The binder covers a surface of loops and neighbouring helices on a bacterial DUF488 family protein. It is an antibody Fv, whose heavy and light chain residues carry the prefixes H: and L:, while target residues have none. Numbering runs sequentially along each chain. All structures and outcomes here are computed predictions, untested by experiment.

Target: MIEVRRIYDGLNKDNFNVFVDRLYPRGVKKENFNNVLWAKDLTPSSELRKAYHNKEISFKEFSDSYFKELNGNRDLSFLKGKDIVLLTAVKDIDKSHIPTLLKYLNENL

Starting design: VH: QVQLVQSGAEVKKPGASVKVSCKAFGYDFIGYYMHWVRQAPGQGLEWVGWIRPDYDDTNYAQKFQGRVTMTRDTSISTAYMELSRLRSDDTAVYYCAREGELKLGLGIWGQGTMVTVSS VL: DIQMTQSPSSVSASVGDRVTIACRASESISNELNWYQQRPGKAPQLLIYAASKLHSGVPSRFSGSGSGTDFTLTINSLQPEDFATYYCQQYYDSPLTFGGGTKLEIK

Folding the sequences together gives this model.
Amino acid sequence: MIEVRRIYDGLNKDNFNVFVDRLYPRGVKKENFNNVLWAKDLTPSSELRKAYHNKEISFKEFSDSYFKELNGNRDLSFLKGKDIVLLTAVKDIDKSHIPTLLKYLNENL
Amino acid sequence: QVQLVQSGAEVKKPGASVKVSCKAFGYDFIGYYMHWVRQAPGQGLEWVGWIRPDYDDTNYAQKFQGRVTMTRDTSISTAYMELSRLRSDDTAVYYCAREGELKLGLGIWGQGTMVTVSS
Amino acid sequence: DIQMTQSPSSVSASVGDRVTIACRASESISNELNWYQQRPGKAPQLLIYAASKLHSGVPSRFSGSGSGTDFTLTINSLQPEDFATYYCQQYYDSPLTFGGGTKLEIK
């Protein structure tokens, strides 16, 4: 089971909390982040983030390209067999990388 | 070669708005938080807020909430701070400053923009 | 909000002296404290981060110490270019807050 939360809404202490943004979540105290795995390698490349945020590509183009980046040689063993909480600092989750990452993880876990 | 270059000095009347720009050079603009800090003449430093330019997310000090708007244009690597309903006590130098990776402090500062609010 | 209190507000010292500046947080901030130097007419410059770690290019005569609520900046063998105002700043919690500053005057 994979749940998605904004990190500011709190951790699920019974589940495996994984932070999946490129940038450290400002406003989160150190003690609240110590029990969170920061999975930067699951985030979109810098080039892809720039293209999307510069409005050079559509959300669909971003999502398709990011999914291809995720499908490279990737070890997901650290996530298998766990109830996962994907944490993000992003306000507008539906326009972020999260829907694509969630689709990928649901297909590969 | 990593630097922040800010727009020029502004003189405004009370009640007006000001928009200060901060253009980034020599680094990946969307990879770092950008902070805004101000300093009234003869006074200390005051944090205004930050913007994370990748997802256009912001956080403002409570005293500026409702009057400040931080934005960016990633195509030209530029951050903006707009302050509305200006008062004489908003007279200050306004700095943009880039945060280092992993909360390593404000290591790169712009040259500052003097905003003078006078009747 | 976490208040940062610096002392003294100003100090006069001679070249070669050792100067110590104190910074106190109103609640524990772990080691999440920065020190900045600001020379007259210039933007601030980062000196120390994480309470004790020197920023790139900062001379070794500068040092920082402390954790929790009590922090110090020490300048060993004061030089003429150290004539500036010094600010501590916590980055533990929002809003980020600065100390009131310490003006160092060289006599």
């Amino acid at each position: 089971m994979i749940e998605v939360r904004r990190i500011y809404d709190g951790l699920n202490k019974d589940n495996f909390n994984v932070f999946v943004d490129r940038l450290y979540p400002r406003g989160v105290k150190k003690e609240n982040f110590n029990n969170v795995l920061w999975a930067k390698d699951l985030t979109p490349s810098s080039e892809l983030r720039k293209a999307y945020h510069n409005k050079e590509i559509s959300f669909k183009e971003f999502s398709d390209s990011y999914f291809k980046e995720l499908n490279g040689n990737r070890d997901l063993s650290f996530l298998k067999g766990k109830d996962i909480v994907l944490l993000t600092a992003v306000k507008d989750i539906d326009k972020s990388h999260i829907p694509t990452l969630l689709k990928y993880l649901n297909e590969n876990l | 070669q990593v630097q922040l270059v800010q727009s020029g000095a502004e003189v405004k009347k009370p009640g007006a708005s000001v928009k200060v720009s901060c253009k980034a050079f020599g680094y990946d603009f969307i990879g770092y938080y950008m902070h805004w800090v101000r300093q009234a003449p003869g006074q200390g430093l005051e944090w205004v807020g930050w913007i994370r330019p990748d997802y256009d997310d912001t956080n403002y000090a409570q005293k500026f909430q409702g009057r400040v708007t931080m934005t960016r244009d990633t195509s030209i690597s530029t951050a903006y701070m707009e302050l509305s309903r200006l008062r004489s006590d908003d007279t200050a130098v306004y700095y943009c400053a880039r945060e280092g990776e992993l909360k390593l402090g404000l290591g790169i500062w712009g040259q500052g923009t003097m905003v003078t609010v006078s009747s | 909000d976490i208040q940062m209190t610096q002392s003294p507000s100003s100090v006069s010292a001679s070249v070669g002296d050792r100067v110590t500046i104190a910074c106190r947080a109103s609640e524990s901030i772990s080691n999440e404290l920065n020190w900045y130097q600001q020379r007259p007419g210039k933007a601030p410059q980062l000196l120390i981060y994480a309470a004790s770690k020197l920023h790139s290019g900062v001379p070794s005569r500068f040092s920082g110490s402390g954790s929790g609520t009590d922090f110090t900046l020490t300048i060993n063998s004061l030089q003429p270019e150290d004539f500036a105002t010094y600010y501590c700043q916590q980055y533990y919690d929002s809003p980020l807050t600065f100390g009131g500053g310490t003006k160092l005057e060289i006599k």

In the starting model, H:Tyr33, H:Trp50, H:Glu99 and H:Lys103 surround Arg26 on a target loop. H:Ile30 and H:Asp54 meet the helix bearing Arg49, and the light chain reaches Lys29 and Glu31. Each variant is built on the best design so far and compared with it.

The first variant changes H:tryptophan 50 to tyrosine and H:aspartate 54 to tyrosine, and the modelled interface deteriorates sharply. The tryptophan originally lies against Arg26, while the aspartate forms a salt bridge with Arg49 and a backbone hydrogen bond to His53. The variant cannot be placed reliably, so its contacts are unknown, and either mutation could be responsible.

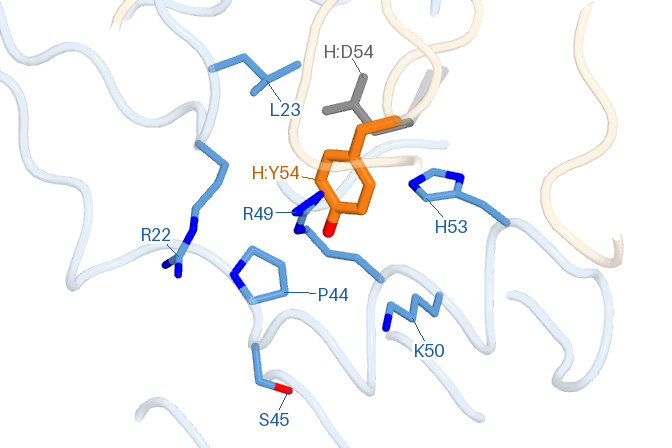
H:aspartate 54 to tyrosine, overlaid on the earlier pose near Arg49 and His53, with the old side chain gray, the new one orange and target residues blue. Only one of the repeated predictions is pictured each time, with dashes for its possible hydrogen bonds; a bond that most other predictions lack is treated as absent in the text.

With H:tryptophan 50 to glutamate alone, the modelled interface deteriorates. An acid might seem a natural partner for Arg26, but no dependable arrangement emerges. The broad indole ring may give arginine a packing surface that a carboxylate cannot replace.

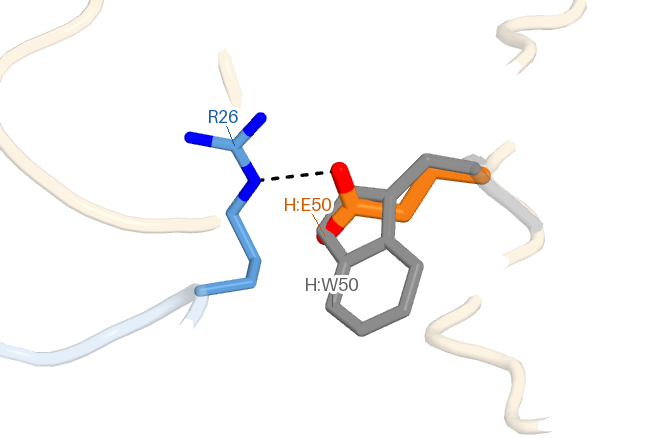
H:tryptophan 50 to glutamate, beside Arg26.

Next come H:glycine 31 to arginine and H:aspartate 57 to asparagine. The modelled interface deteriorates greatly, leaving the binder's position uncertain. The glycine only grazes Leu23 and Arg49, whereas the aspartate pairs with Arg6 and Lys91. Adding a positive charge near Arg49 and removing a negative one near Lys91 could both be costly, but their effects cannot be separated.

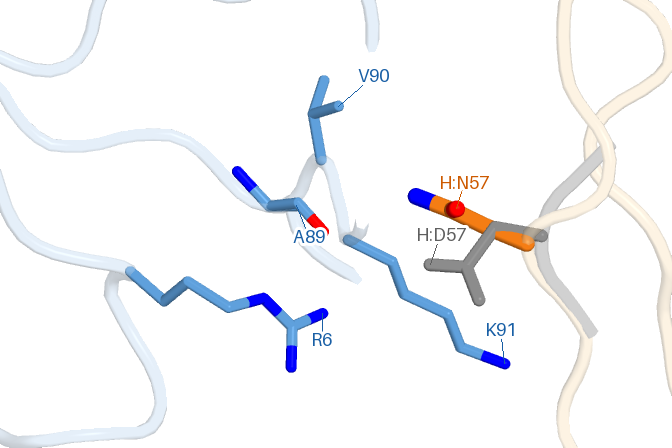
H:aspartate 57 to asparagine, overlaid on the earlier pose near Arg6 and Lys91.

Changing H:isoleucine 30 to tyrosine makes the modelled interface deteriorate severely. Isoleucine rests against Arg49 and Lys50, whose long side chains offer nonpolar surface below their charged tips. A bulky ring may not fit there, although the prediction is too uncertain to show a clash.

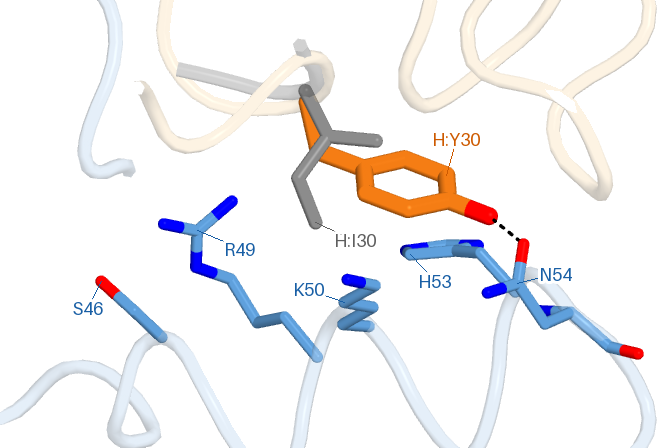
H:isoleucine 30 to tyrosine, near Arg49, Lys50 and His53.

After mutation of H:aspartate 54 to isoleucine, the modelled interface deteriorates sharply. No reliable complex results, but a hydrocarbon side chain cannot keep the salt bridge to Arg49. This single mutation suggests that the charge matters.

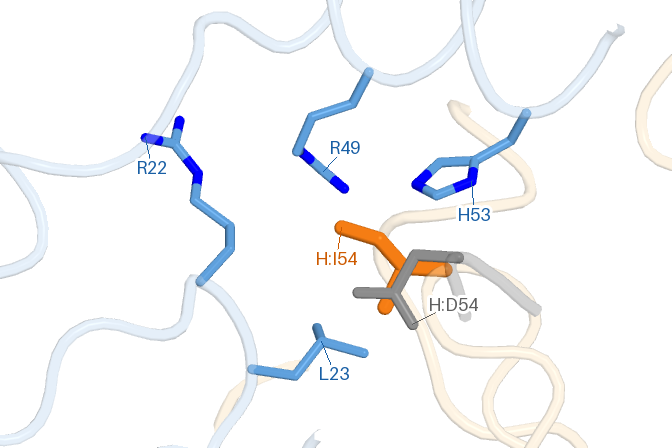
H:aspartate 54 to isoleucine, superimposed on the earlier pose beside Arg49 and His53.

With H:isoleucine 30 to valine, the modelled interface deteriorates. Valine is one carbon smaller and may reach Arg49 and Lys50 less well, though its placement is unresolved. Taken with the tyrosine result, this hints that the starting design is sensitive to side chain shape here.

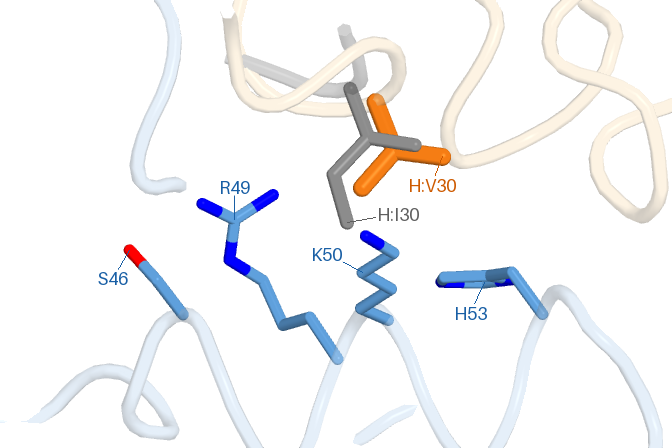
H:isoleucine 30 to valine, near Ser46, Arg49 and Lys50.

Another variant changes H:tyrosine 55 to aspartate, and the modelled interface deteriorates. Tyrosine contacts His53, Val90 and Ser96 and hydrogen bonds to His97. The short aspartate probably cannot span that patch, but there is no trustworthy structure to confirm it.

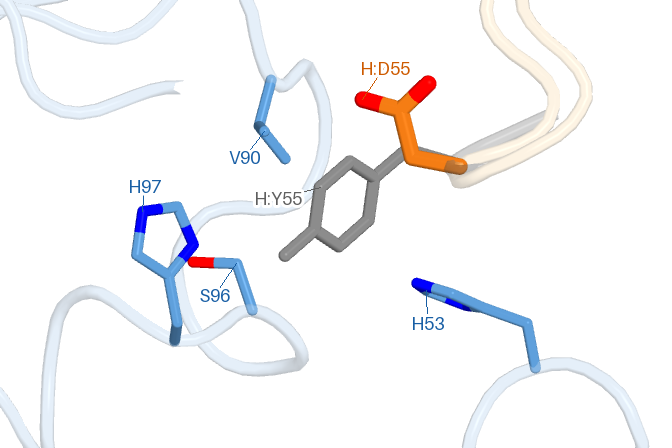
H:tyrosine 55 to aspartate, overlaid on the earlier pose among His53, Val90, Ser96 and His97.

When H:aspartate 54 to leucine accompanies H:lysine 103 to isoleucine, the modelled interface deteriorates greatly and the binder has no clear placement. The lysine lies against Tyr24 and Arg26, close to the arginine's like charge. Any relief from removing that repulsion may be outweighed by losing the lysine's packing or the aspartate's bridge to Arg49. The starting design remains the best design so far.

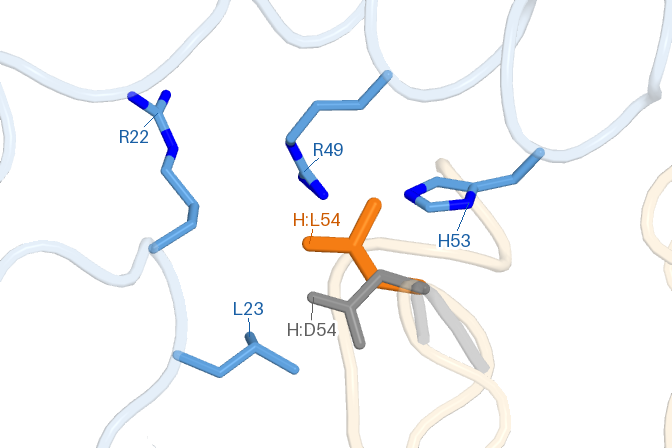
H:aspartate 54 to leucine, superimposed on the earlier pose near Leu23, Arg49 and His53.

With L:tyrosine 91 to aspartate, the modelled interface improves greatly. The tyrosine hardly reaches Arg26, whereas the aspartate forms a salt bridge with it. Elsewhere, H:Asp28 pairs with Arg49 and H:Lys103 meets Lys30, while H:Arg52 loses its bridge to Asp21 and H:Tyr55 leaves Ser96 and His97. The likely benefit is that Arg26 gains an acidic partner while keeping its tryptophan neighbour. The mutation is carried forward.

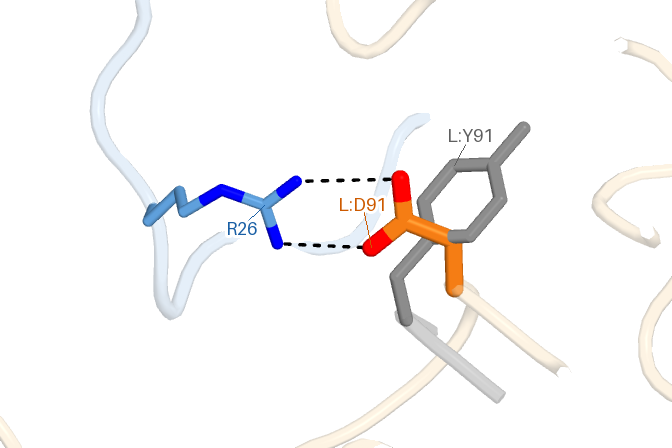
L:tyrosine 91 to aspartate, beside Arg26.

Mutating H:glycine 31 to aspartate improves the modelled interface. Where glycine merely brushes Leu23, aspartate lies against Arg22, forms salt bridges with Arg22 and Arg49, and hydrogen bonds to Ser46. H:Asp28 gives up Arg49 and settles against Ser46. An acid appears to suit this nearly unused space between arginines, and it is kept.

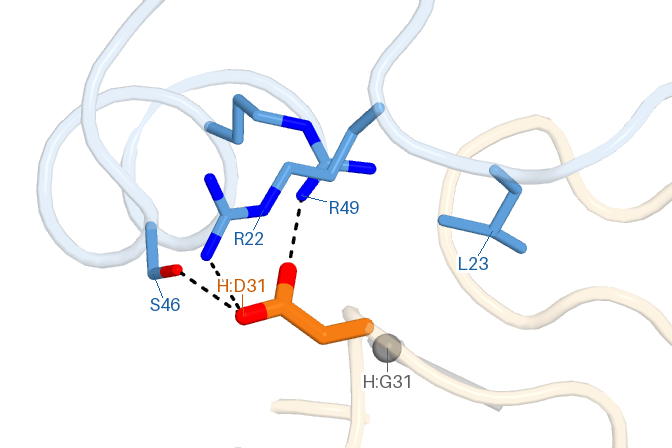
H:glycine 31 to aspartate, among Arg22, Leu23, Ser46 and Arg49.

Combining H:isoleucine 30 to threonine with H:arginine 52 to asparagine leaves the modelled interface essentially unchanged. Threonine trades packing against Ser46, Arg49 and Lys50 for a hydrogen bond to Arg49, and asparagine retains little of the arginine's contact with Leu23. Polar gains may offset the lost packing. Neither mutation is retained.

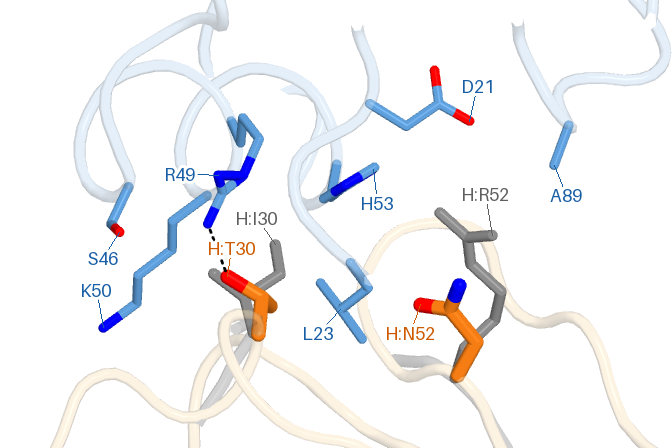
H:isoleucine 30 to threonine and H:arginine 52 to asparagine, with Leu23, Ser46, Arg49 and Lys50.

The next variant pairs H:tyrosine 32 to serine with H:leucine 102 to glutamate, and the modelled interface improves. Either residue at H:32 only skims Leu23. At H:102, leucine contacts Tyr24, Phe33 and Trp38 and makes a backbone hydrogen bond to Lys30; glutamate keeps Trp38 and adds a salt bridge to Lys40. H:Tyr55 also shifts from His53 to Asp21 and Ala89. The new bridge is a plausible cause, although the serine may contribute. Both mutations join the best design so far.

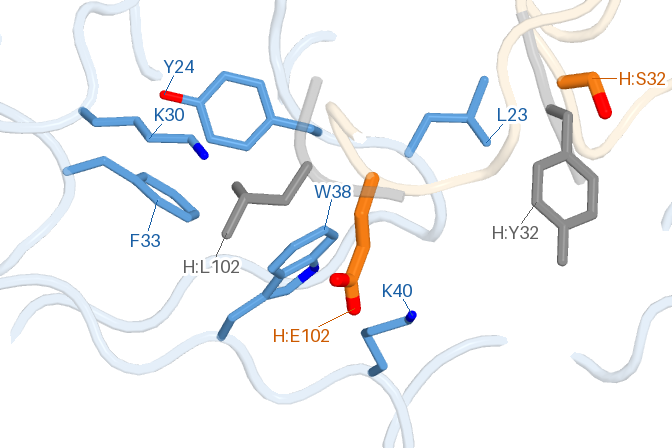
H:leucine 102 to glutamate and H:tyrosine 32 to serine, with Leu23, Tyr24, Trp38 and Lys40.

On changing H:glutamate 102 to tryptophan, the modelled interface deteriorates. The large ring spreads over Tyr24, Pro25, Val28, Lys30 and Phe33, but the Trp38 contact and Lys40 bridge disappear. Charge pairing seems more valuable here than broad packing, and the glutamate stays.

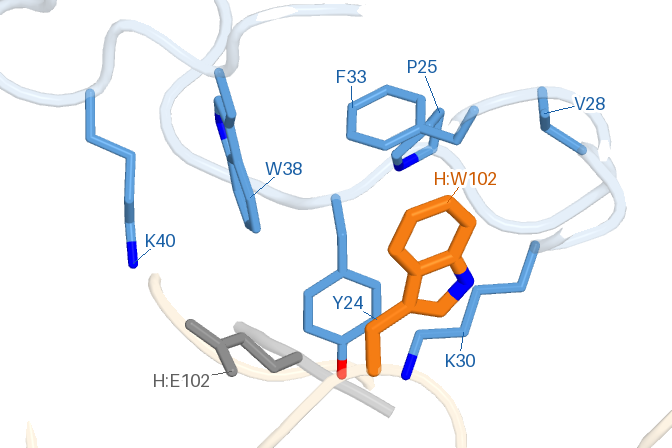
H:glutamate 102 to tryptophan, among Tyr24, Pro25, Phe33, Trp38 and Lys40.

With H:serine 32 to tyrosine and H:tyrosine 33 to isoleucine, the modelled interface deteriorates. H:32 remains peripheral. Isoleucine still touches Arg26 but loses Leu23 and, lacking a hydroxyl, the hydrogen bonds to the backbone of Tyr24 and Arg26. These losses could explain the result, though the reversal at H:32 may share the cost. Both mutations are set aside.

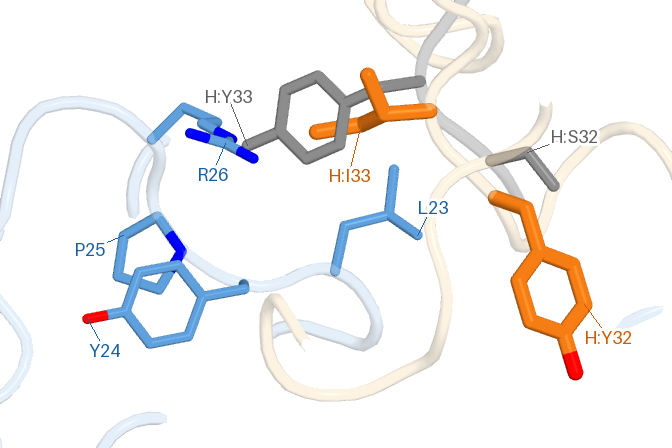
H:tyrosine 33 to isoleucine and H:serine 32 to tyrosine, beside Leu23, Tyr24, Pro25 and Arg26.

After H:aspartate 54 to glutamate, the modelled interface holds about steady. The longer acid preserves the bridge to Arg49 and both touches and hydrogen bonds to His53, while H:Asp31 loses its bridge to Arg22 and H:Tyr55 leaves Asp21. Beside the uncharged replacements, this suggests that charge matters more than length. The aspartate stays.

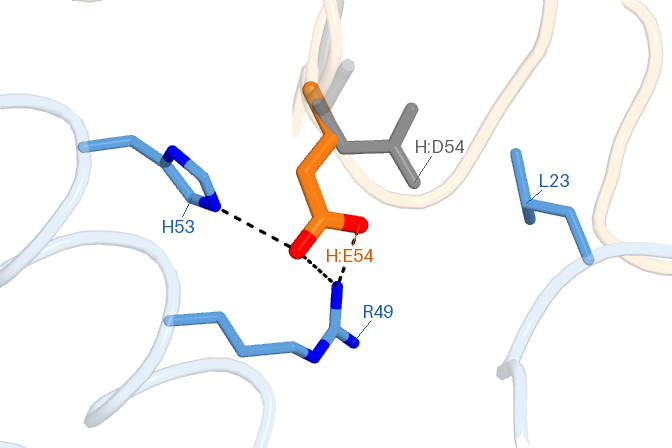
H:aspartate 54 to glutamate, near Leu23, Arg49 and His53.

The best design overall carries L:tyrosine 91 to aspartate, H:glycine 31 to aspartate, H:tyrosine 32 to serine and H:leucine 102 to glutamate. Its modelled interface is greatly improved over the start and is predicted with confidence.

Final design: VH: QVQLVQSGAEVKKPGASVKVSCKAFGYDFIDSYMHWVRQAPGQGLEWVGWIRPDYDDTNYAQKFQGRVTMTRDTSISTAYMELSRLRSDDTAVYYCAREGEEKLGLGIWGQGTMVTVSS VL: DIQMTQSPSSVSASVGDRVTIACRASESISNELNWYQQRPGKAPQLLIYAASKLHSGVPSRFSGSGSGTDFTLTINSLQPEDFATYYCQQDYDSPLTFGGGTKLEIK

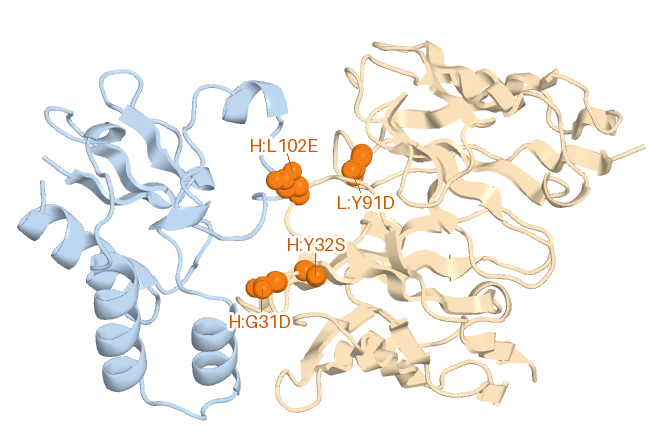
The whole final complex, with the target pale blue, the binder pale orange and side chains that differ from the start as orange spheres.

Against this target, the predictions favor acids placed within reach of particular basic residues: L:Asp91 and H:Glu99 at Arg26, H:Asp31 between Arg22 and Arg49, either acid at H:54 for Arg49, and H:Glu102 at Lys40. The final model also pairs H:Glu101 with Arg22 and Lys40, H:Asp57 with Lys91 and L:Asp93 with Lys29, although these, like H:Glu99, are not varied individually.

The predictions also favor keeping aromatic residues among the charges: H:Trp50 against Arg26, H:Tyr55 against Val90, and probably H:Tyr33 along the loop backbone. Isoleucine suits H:30, where tyrosine and valine fare worse and threonine is tolerated in one combination. The changes to avoid are uncharged replacements at H:54, tryptophan in place of the acid at H:102, and acids that displace the rings at H:50 or H:55.